The binder, a nanobody, covers a mostly helical surface toward the C-terminal end of a fungal kinesin light chain segment, where nonpolar side chains lie beside an acidic patch.

Target sequence: METRKTKLGADHPDTLTSMANLALTWKAQGRQADALVLIQGCAQAQQRVLGPEHPNTLSTQAIIEDWSI

Starting nanobody: EVQLVESGGGLVQPGGSLRLSCAASGFTISESATSWVRQAPGKGLEWIGRINLRGRTLYNPSLKSLVTISRDNSKNTLYLQMNSLRAEDTATYYCAKEPSGYGFYLNLLLGLGYWGQGTTVTVSS

Predicted complex (target, then binder):
């Protein structure tokens, strides 16, 4: 199986799931700015690929709202 | 123990408005994110929106113009205001408490830990 990044770059659904999980990991490690950038990029790609009403897109947007000051 | 009790459902005519309440106990609503979810007869769950600890709201884009979520911290109560109701808004409406963390991968419906029993809204002529 191709790697998720190699096949479609950041826009493959499996890659987007991996990006969200990595952002959660970075947040837990104290890398808040990096985590926020990554999760925002994930949400933008999810809007293009899955649509704005998709549960995964909404979940990522909820994370952004919780992490934003 | 965590409890959520929805109320305010009933029969309403198309074009009407209705405010649902969700009385919470066993936790402080200003210290958790809480959501509204609905299920029309014979359909799957549809997430309506949430309010987070700081009072920020996020809505399902398809419902954003129809609904407003608010809370009254002194009553430990969450509200859903619905306007311009249509027959397709007939459903059982639930409030739910989100868990305090993010799991392996978040899905708003899979991440809701505690649910109320629901209140039924029927929109009919």
């Amino acid at each position: 199986m191709e790697t998720r990044k190699t096949k479609l770059g950041a826009d493959h659904p499996d890659t987007l799931t991996s990006m969200a999980n990595l952002a959660l990991t970075w947040k837990a490690q104290g890398r808040q700015a990096d985590a926020l950038v990554l999760i925002q990029g994930c949400a933008q790609a999810q809007q293009r690929v899955l649509g704005p009403e998709h549960p995964n897109t909404l979940s990522t947007q909820a994370i952004i709202e919780d992490w934003s000051i | 123990e965590v409890q959520l009790v929805e109320s305010g459902g009933g029969l309403v005519q198309p074009g009407g408005s209705l405010r649902l309440s969700c009385a919470a106990s066993g936790f402080t609503i200003s210290e958790s994110a809480t959501s509204w979810v609905r299920q029309a007869p014979g359909k799957g769950l549809e997430w309506i929106g949430r309010i987070n600890l700081r009072g920020r709201t996020l809505y399902n884009p398809s419902l954003k113009s129809l609904v407003t979520i608010s809370r009254d911290n002194s009553k430990n109560t969450l509200y859903l205001q619905m306007n311009s109701l249509r027959a397709e808004d007939t459903a059982t409406y639930y409030c739910a408490k989100e868990p305090s963390g993010y799991g392996f991968y978040l899905n708003l419906l899979l991440g809701l830990g505690y649910w109320g029993q629901g209140t039924t809204v029927t929109v009919s002529s």

Every structure and every verdict on binding here comes from computation, not measurement. Residues are numbered sequentially along each chain, not by an antibody scheme, and belong to the binder unless marked as the target's.

At the start, CDR2 residues R50, N52, R54 and R56 gather around target E65, D66 and the chain's end, while binder L58 rests on target Q61 and A62. Framework W47 meets target L58, and P61 meets target P52 and E53. In CDR3, Y102 lies against target L24 and D66, and L108 against target L58 and S59.

## Design 1

How would N107->I/L108->K in CDR3 change engagement with the target? It weakens predicted engagement relative to the starting design.

N107 only brushes target P55, N56 and S59, whereas L108 nestles against target L58 and S59 and hydrogen-bonds to the latter through its backbone. The variant cannot be placed reliably. Lysine's charge may suit that largely nonpolar spot poorly, but either mutation could be responsible.

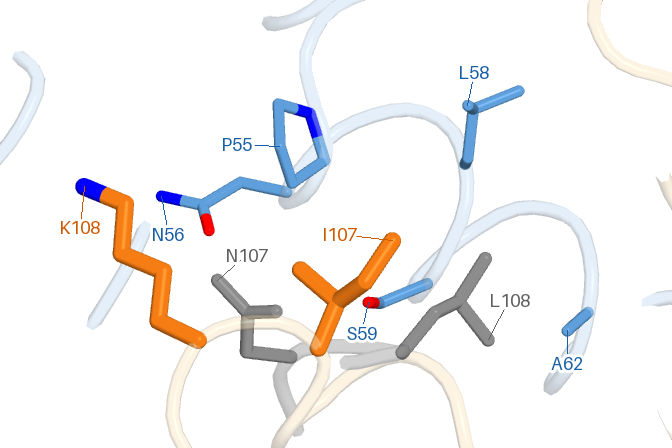
N107->I/L108->K is overlaid on the earlier pose, with old side chains gray, new ones orange, and target P55, N56, L58 and S59 blue. Throughout, dashed lines are the polar contacts of just the one model drawn; the text follows the consensus of the predictions, so the two can differ.

## Design 2

Does R54->K/L106->P affect how the binder binds? It doesn't appear to in the prediction, so the starting design remains the running best.

In CDR2, R54 hydrogen-bonds to the backbone of target E65, D66 and S68. Lysine, also a long, positive donor, keeps the last two bonds. In CDR3, proline grazes target N56 and S59 just as leucine does.

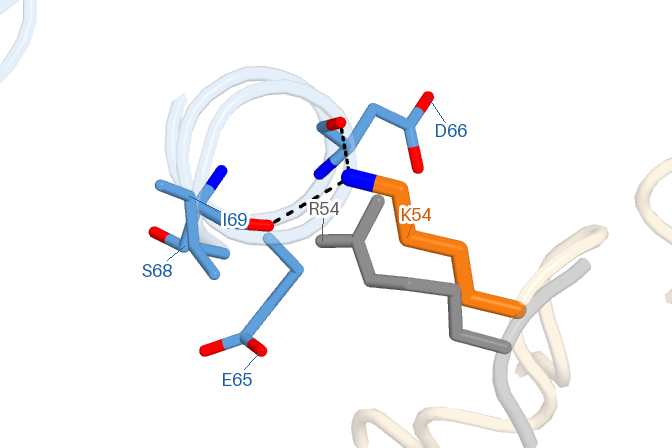
R54->K is shown beside target E65, D66, S68 and I69.

## Design 3

What impact does N52->M/Y105->V have on binding strength? Predicted strength decreases.

N52 in CDR2 hydrogen-bonds to target D66, which methionine's side chain cannot do. Y105 in CDR3 has no consistent target contact at this stage, though it may support the loop. The variant's placement is uncertain, and the two effects cannot be separated.

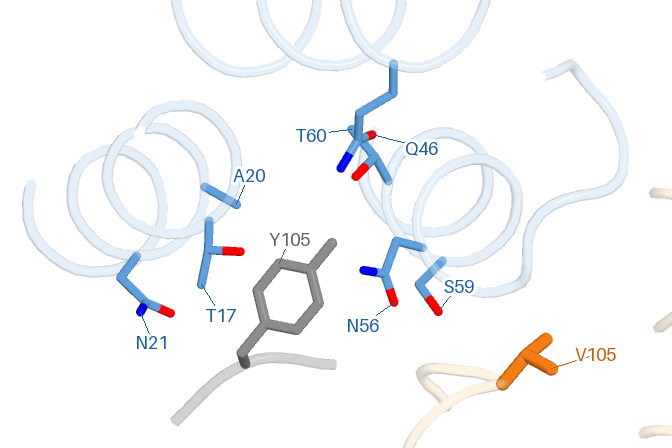
Y105->V is overlaid on the earlier pose near target A20, N21, Q46, N56, S59 and T60.

## Design 4

If we make N107->Y, do we lose affinity? Yes, predicted affinity falls.

This CDR3 asparagine only skims target P55, N56 and S59, yet with tyrosine no dependable binding arrangement emerges. Such light contacts do not explain the loss; perhaps the ring is too bulky or changes the loop's shape.

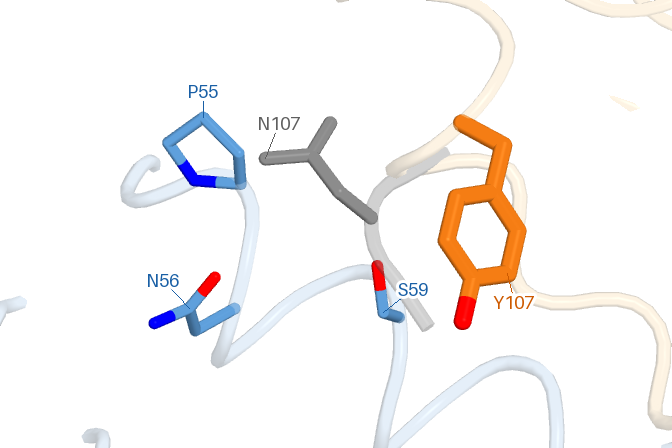
N107->Y is superimposed on the earlier pose beside target P55, N56 and S59.

## Design 5

What is the call on Y102->V/L106->D: keep, cut, or indifferent? Cut; predicted binding worsens greatly.

Y102 lies against target L24 and D66, and L106 lightly touches target N56 and S59. With both CDR3 mutations, the binder has no convincing placement. Valine lacks the ring's reach, and aspartate brings negative charge toward an already acidic surface, so both may contribute.

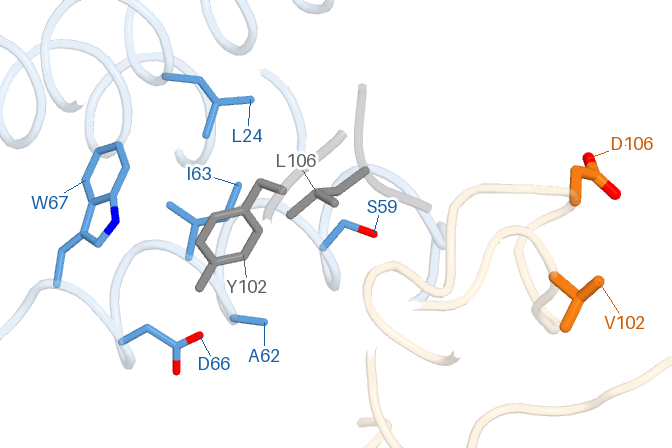
Y102->V/L106->D is overlaid on the earlier pose near target L24, S59, I63, D66 and W67.

## Design 6

In which direction does R50->Y push binding? Downward, by prediction.

R50 in CDR2 forms a salt bridge with target D66, and it both rests on target A62 and hydrogen-bonds to that residue's backbone. The tyrosine variant cannot be positioned with confidence. A neutral ring cannot replace the charge pairing, which probably accounts for the decline.

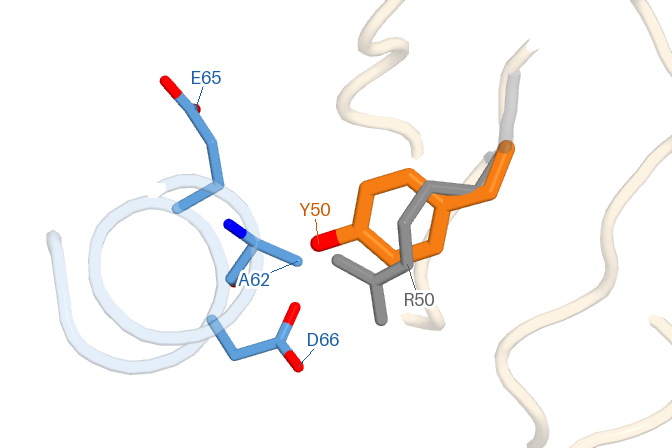
R50->Y is superimposed on the earlier pose beside target A62, E65 and D66.

## Design 7

How would R56->S/L108->I change engagement with the target? It strengthens modelled engagement, and both mutations enter the running best.

In CDR2, R56 makes a salt bridge with target E65 and contacts target S68 and I69; serine trades these for a hydrogen bond to target E65. In CDR3, isoleucine keeps leucine's packing against target L58 and S59 and adds target P55, while the backbone hydrogen bond moves from target S59 to P55. The different branching may fit this patch better, but neither mutation is tested alone.

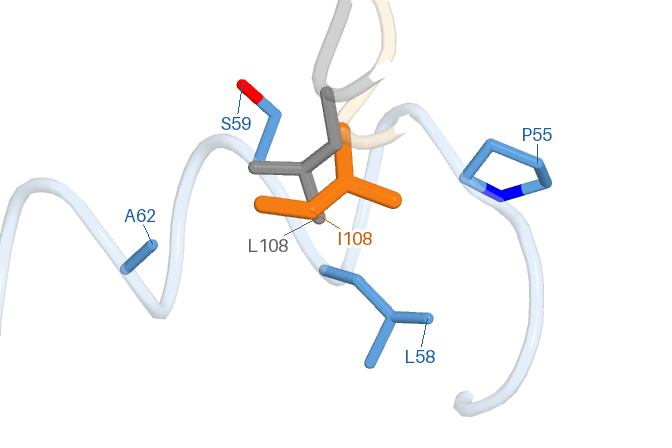
L108->I is shown with target P55, L58, S59 and A62.

## Design 8

Does N107->T affect how the binder binds? It seems to: predicted binding weakens sharply.

In the new running best, N107 sits against target P55. Threonine is also small and polar, yet it leaves no trustworthy pose. Since tyrosine also fares poorly here, CDR3 may depend on asparagine's particular shape and backbone preferences.

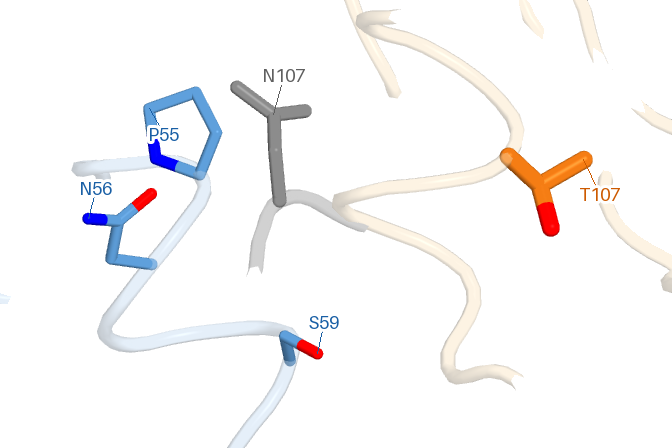
N107->T is overlaid on the earlier pose next to target P55, N56 and S59.

## Design 9

What does S56->R/N107->I do to binding strength? Computed strength decreases steeply.

S56 hydrogen-bonds to target E65 and N107 leans on target P55, but the variant's contacts are too uncertain to read. Arginine at 56 is compatible with the starting interface, whereas lone substitutions at 107 have hurt. Isoleucine is therefore the likelier cause, although the reversion may add to the loss.

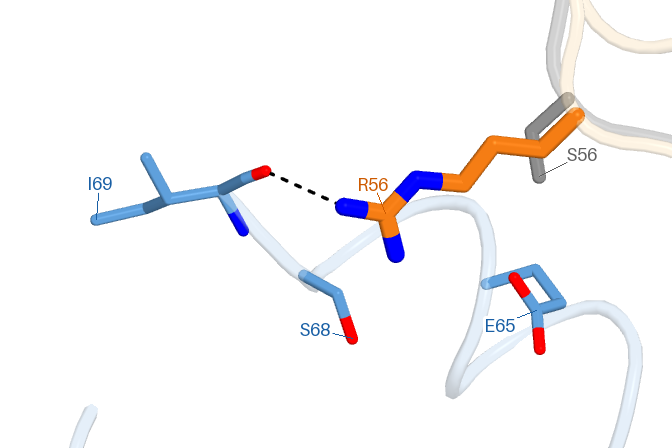
S56->R is shown near target E65, S68 and I69.

## Design 10

If we make R54->K alone, do we lose affinity? No, predicted affinity is about the same, and the running best retains arginine.

Lysine reproduces arginine's hydrogen bonds to the backbone of target E65, D66 and S68. The end of a helix exposes carbonyl oxygens, and either flexible, positive side chain seems able to serve them.

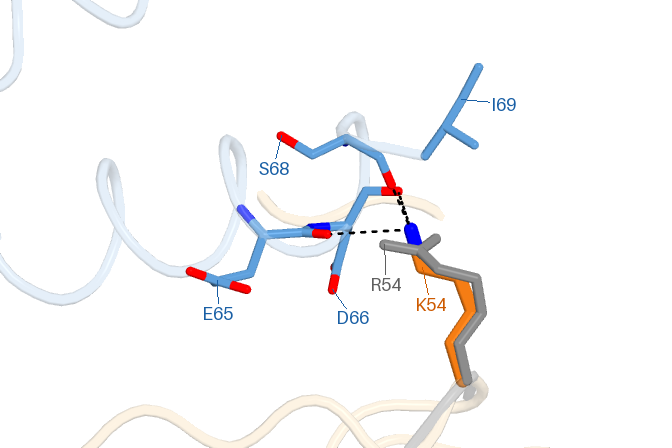
R54->K appears alongside target E65, D66, S68 and I69.

## Design 11

Is L109->I/G113->A one to keep, to cut, or to regard with indifference? Keep; predicted binding improves, and both mutations carry forward.

Neither CDR3 position has a stable target contact beforehand. Afterward I109 just reaches target P55, and A113 still has none. Nearby, however, L106 gains packing against target A20, and N107 gains a hydrogen bond to target N56. A beta-branched residue and the loss of a glycine both restrict backbone motion, so either or both may act by reshaping the loop.

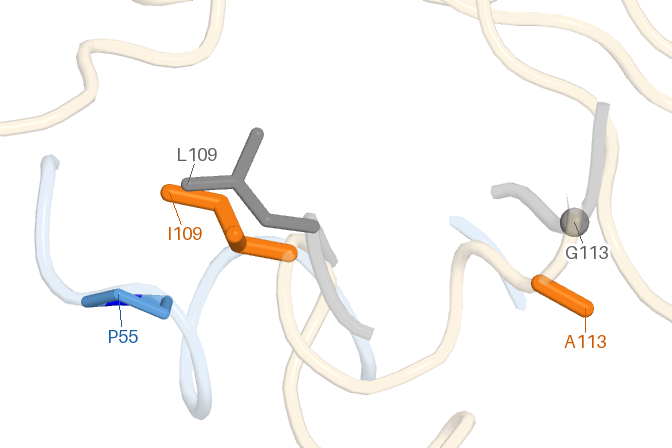
L109->I/G113->A is shown with target P55.

## Design 12

In which direction does L106->P push binding? Downward, in the model.

L106 now lies against target A20 and L24. Proline gives up that nonpolar packing and only grazes target P55, N56 and S59, while N107 loses its hydrogen bond to target N56. The same mutation is tolerated in design 2, plausibly because leucine has little contact to lose there.

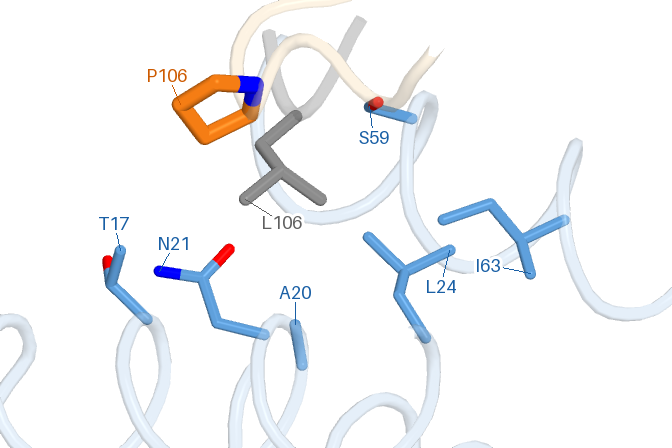
L106->P is shown among target T17, A20, N21, L24, S59 and I63.

## Design 13

How would R54->N/N107->D change engagement with the target? It greatly weakens predicted engagement.

R54 bonds to the backbone of target E65, D66 and S68, and N107 to target N56; the variant has no reliable pose. Asparagine at 54 may be too short to reach, and aspartate at 107 replaces an amide donor with a negative charge. Their shares in the loss are unknown.

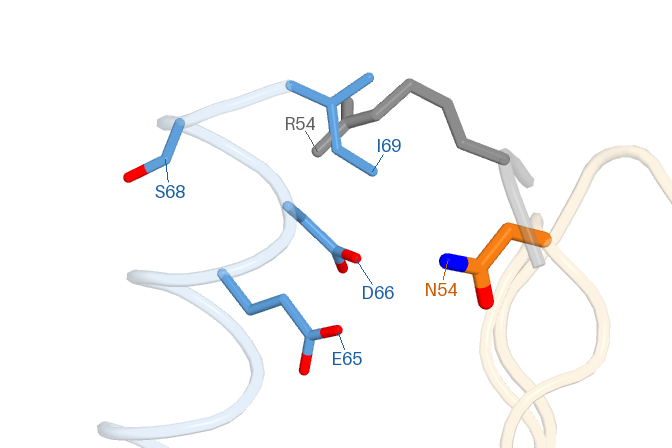
R54->N is shown beside target E65, D66, S68 and I69.

## Design 14

Does R54->F/I108->D affect how the binder binds? It seems to: modelled binding becomes far weaker.

No credible placement remains. Phenylalanine cannot donate R54's hydrogen bonds to the target backbone, and aspartate would put a charge where I108 fits against target P55, L58 and S59. Either mismatch could be costly.

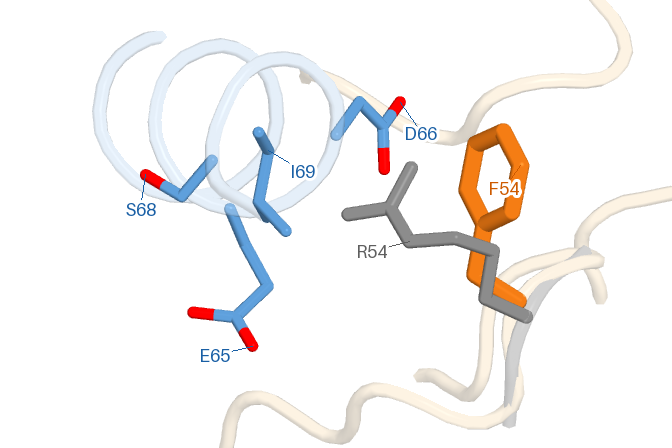
R54->F is overlaid on the earlier pose near target E65, D66, S68 and I69.

## Design 15

What is the impact of L106->D/N107->G on binding strength? Expected strength drops by a large margin.

L106 covers target A20 and L24, a nonpolar patch ill suited to aspartate. Glycine removes the side chain at 107, where asparagine bonds to target N56, and may loosen CDR3. The variant cannot be placed securely, so both explanations remain inferences.

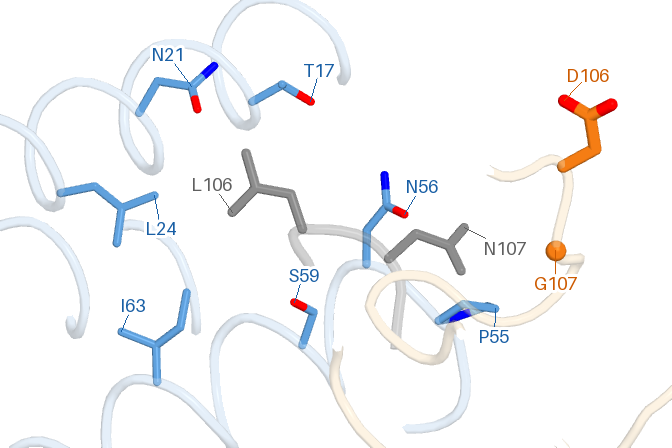
L106->D/N107->G is superimposed on the earlier pose near target N21, L24, P55, N56 and S59.

## Design 16

If we make N52->R, do we lose affinity? Yes, predicted affinity falls sharply.

N52 hydrogen-bonds to target D66. Arginine might seem a natural partner for that acid, but it yields no dependable pose. With R50 and R54 already close by, it may crowd the site and concentrate too much positive charge. A need for a short polar residue would also fit the methionine variant in design 3.

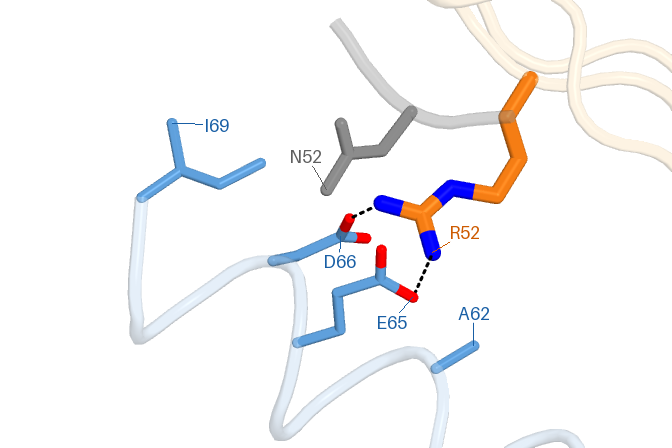
N52->R is shown with target A62, E65, D66 and I69.

## Design 17

What is the call on G111->R: keep, cut, or indifferent? Keep; computed binding improves, and this becomes the running best.

G111 in CDR3 has no lasting target contact, and arginine only brushes target S59. Elsewhere, Y102 gains packing against target I63 and D66 and a hydrogen bond to the latter. Meanwhile L106 leaves target A20, and N107 loses its bond to target N56. The benefit probably comes from a shift in the loop, since arginine's own contact explains little.

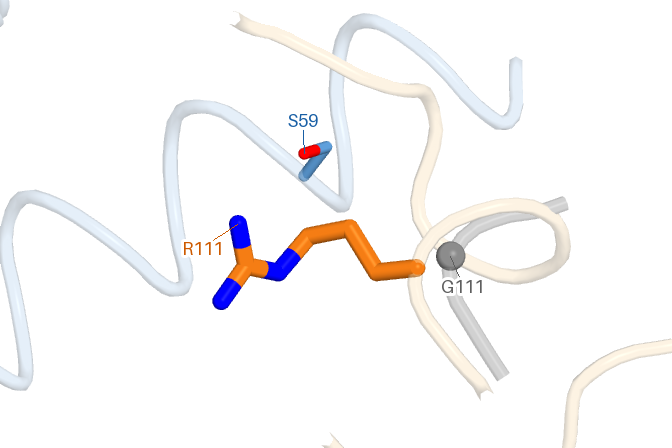
G111->R is shown next to target S59.

## The overall best

Design 17 is the overall best, carrying R56->S/L108->I/L109->I/G111->R/G113->A. Its predicted binding is far better than the starting design's, and its interface is modelled with confidence.

Final sequence: EVQLVESGGGLVQPGGSLRLSCAASGFTISESATSWVRQAPGKGLEWIGRINLRGSTLYNPSLKSLVTISRDNSKNTLYLQMNSLRAEDTATYYCAKEPSGYGFYLNIILRLAYWGQGTTVTVSS

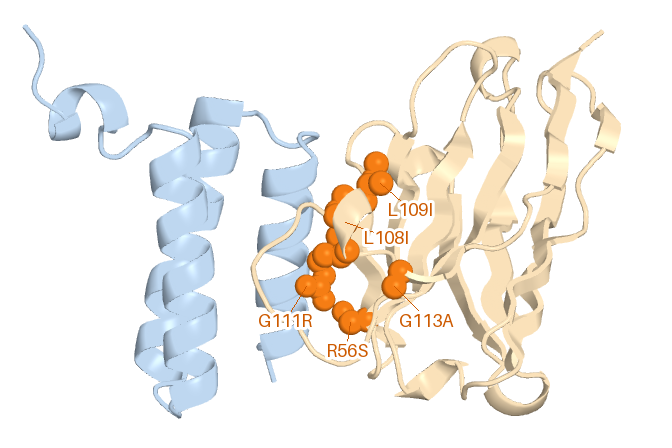
The whole final complex is shown with the target pale blue, the binder pale orange, and side chains that differ from the start as orange spheres.

## What this target wants

Around target E65 and D66, the predictions favor hydrogen-bond donors of suitable length: arginine at 50 for the salt bridge, compact asparagine at 52, and arginine or lysine at 54 for the exposed backbone. Serine serves at 56, at least alongside I108. Binder W47, L58 and P61 supply further packing but are untested.

Along the target's helices, the predictions favor aromatic and nonpolar CDR3 side chains. Y102 covers target L24, I63, D66 and W67. Y105, initially without a settled contact, ends up against target A20, S59, T60 and I63, with hydrogen bonds to target N21, Q46, N56 and T60. I108 fits target P55, L58 and S59. Beside it, asparagine is preferred at 107, where every design with a replacement fares worse. I109 and A113 as a pair, and R111, appear to help indirectly.

The predictions disfavor replacing N107, putting tyrosine at 50, or lengthening the side chain at 52. With less certainty, because the mutations come in pairs, they also argue against charge at 108, aspartate at 106, uncharged residues at 54, and valine in place of Y102 or Y105. Proline at 106 is disfavored when the leucine it replaces lies against the target.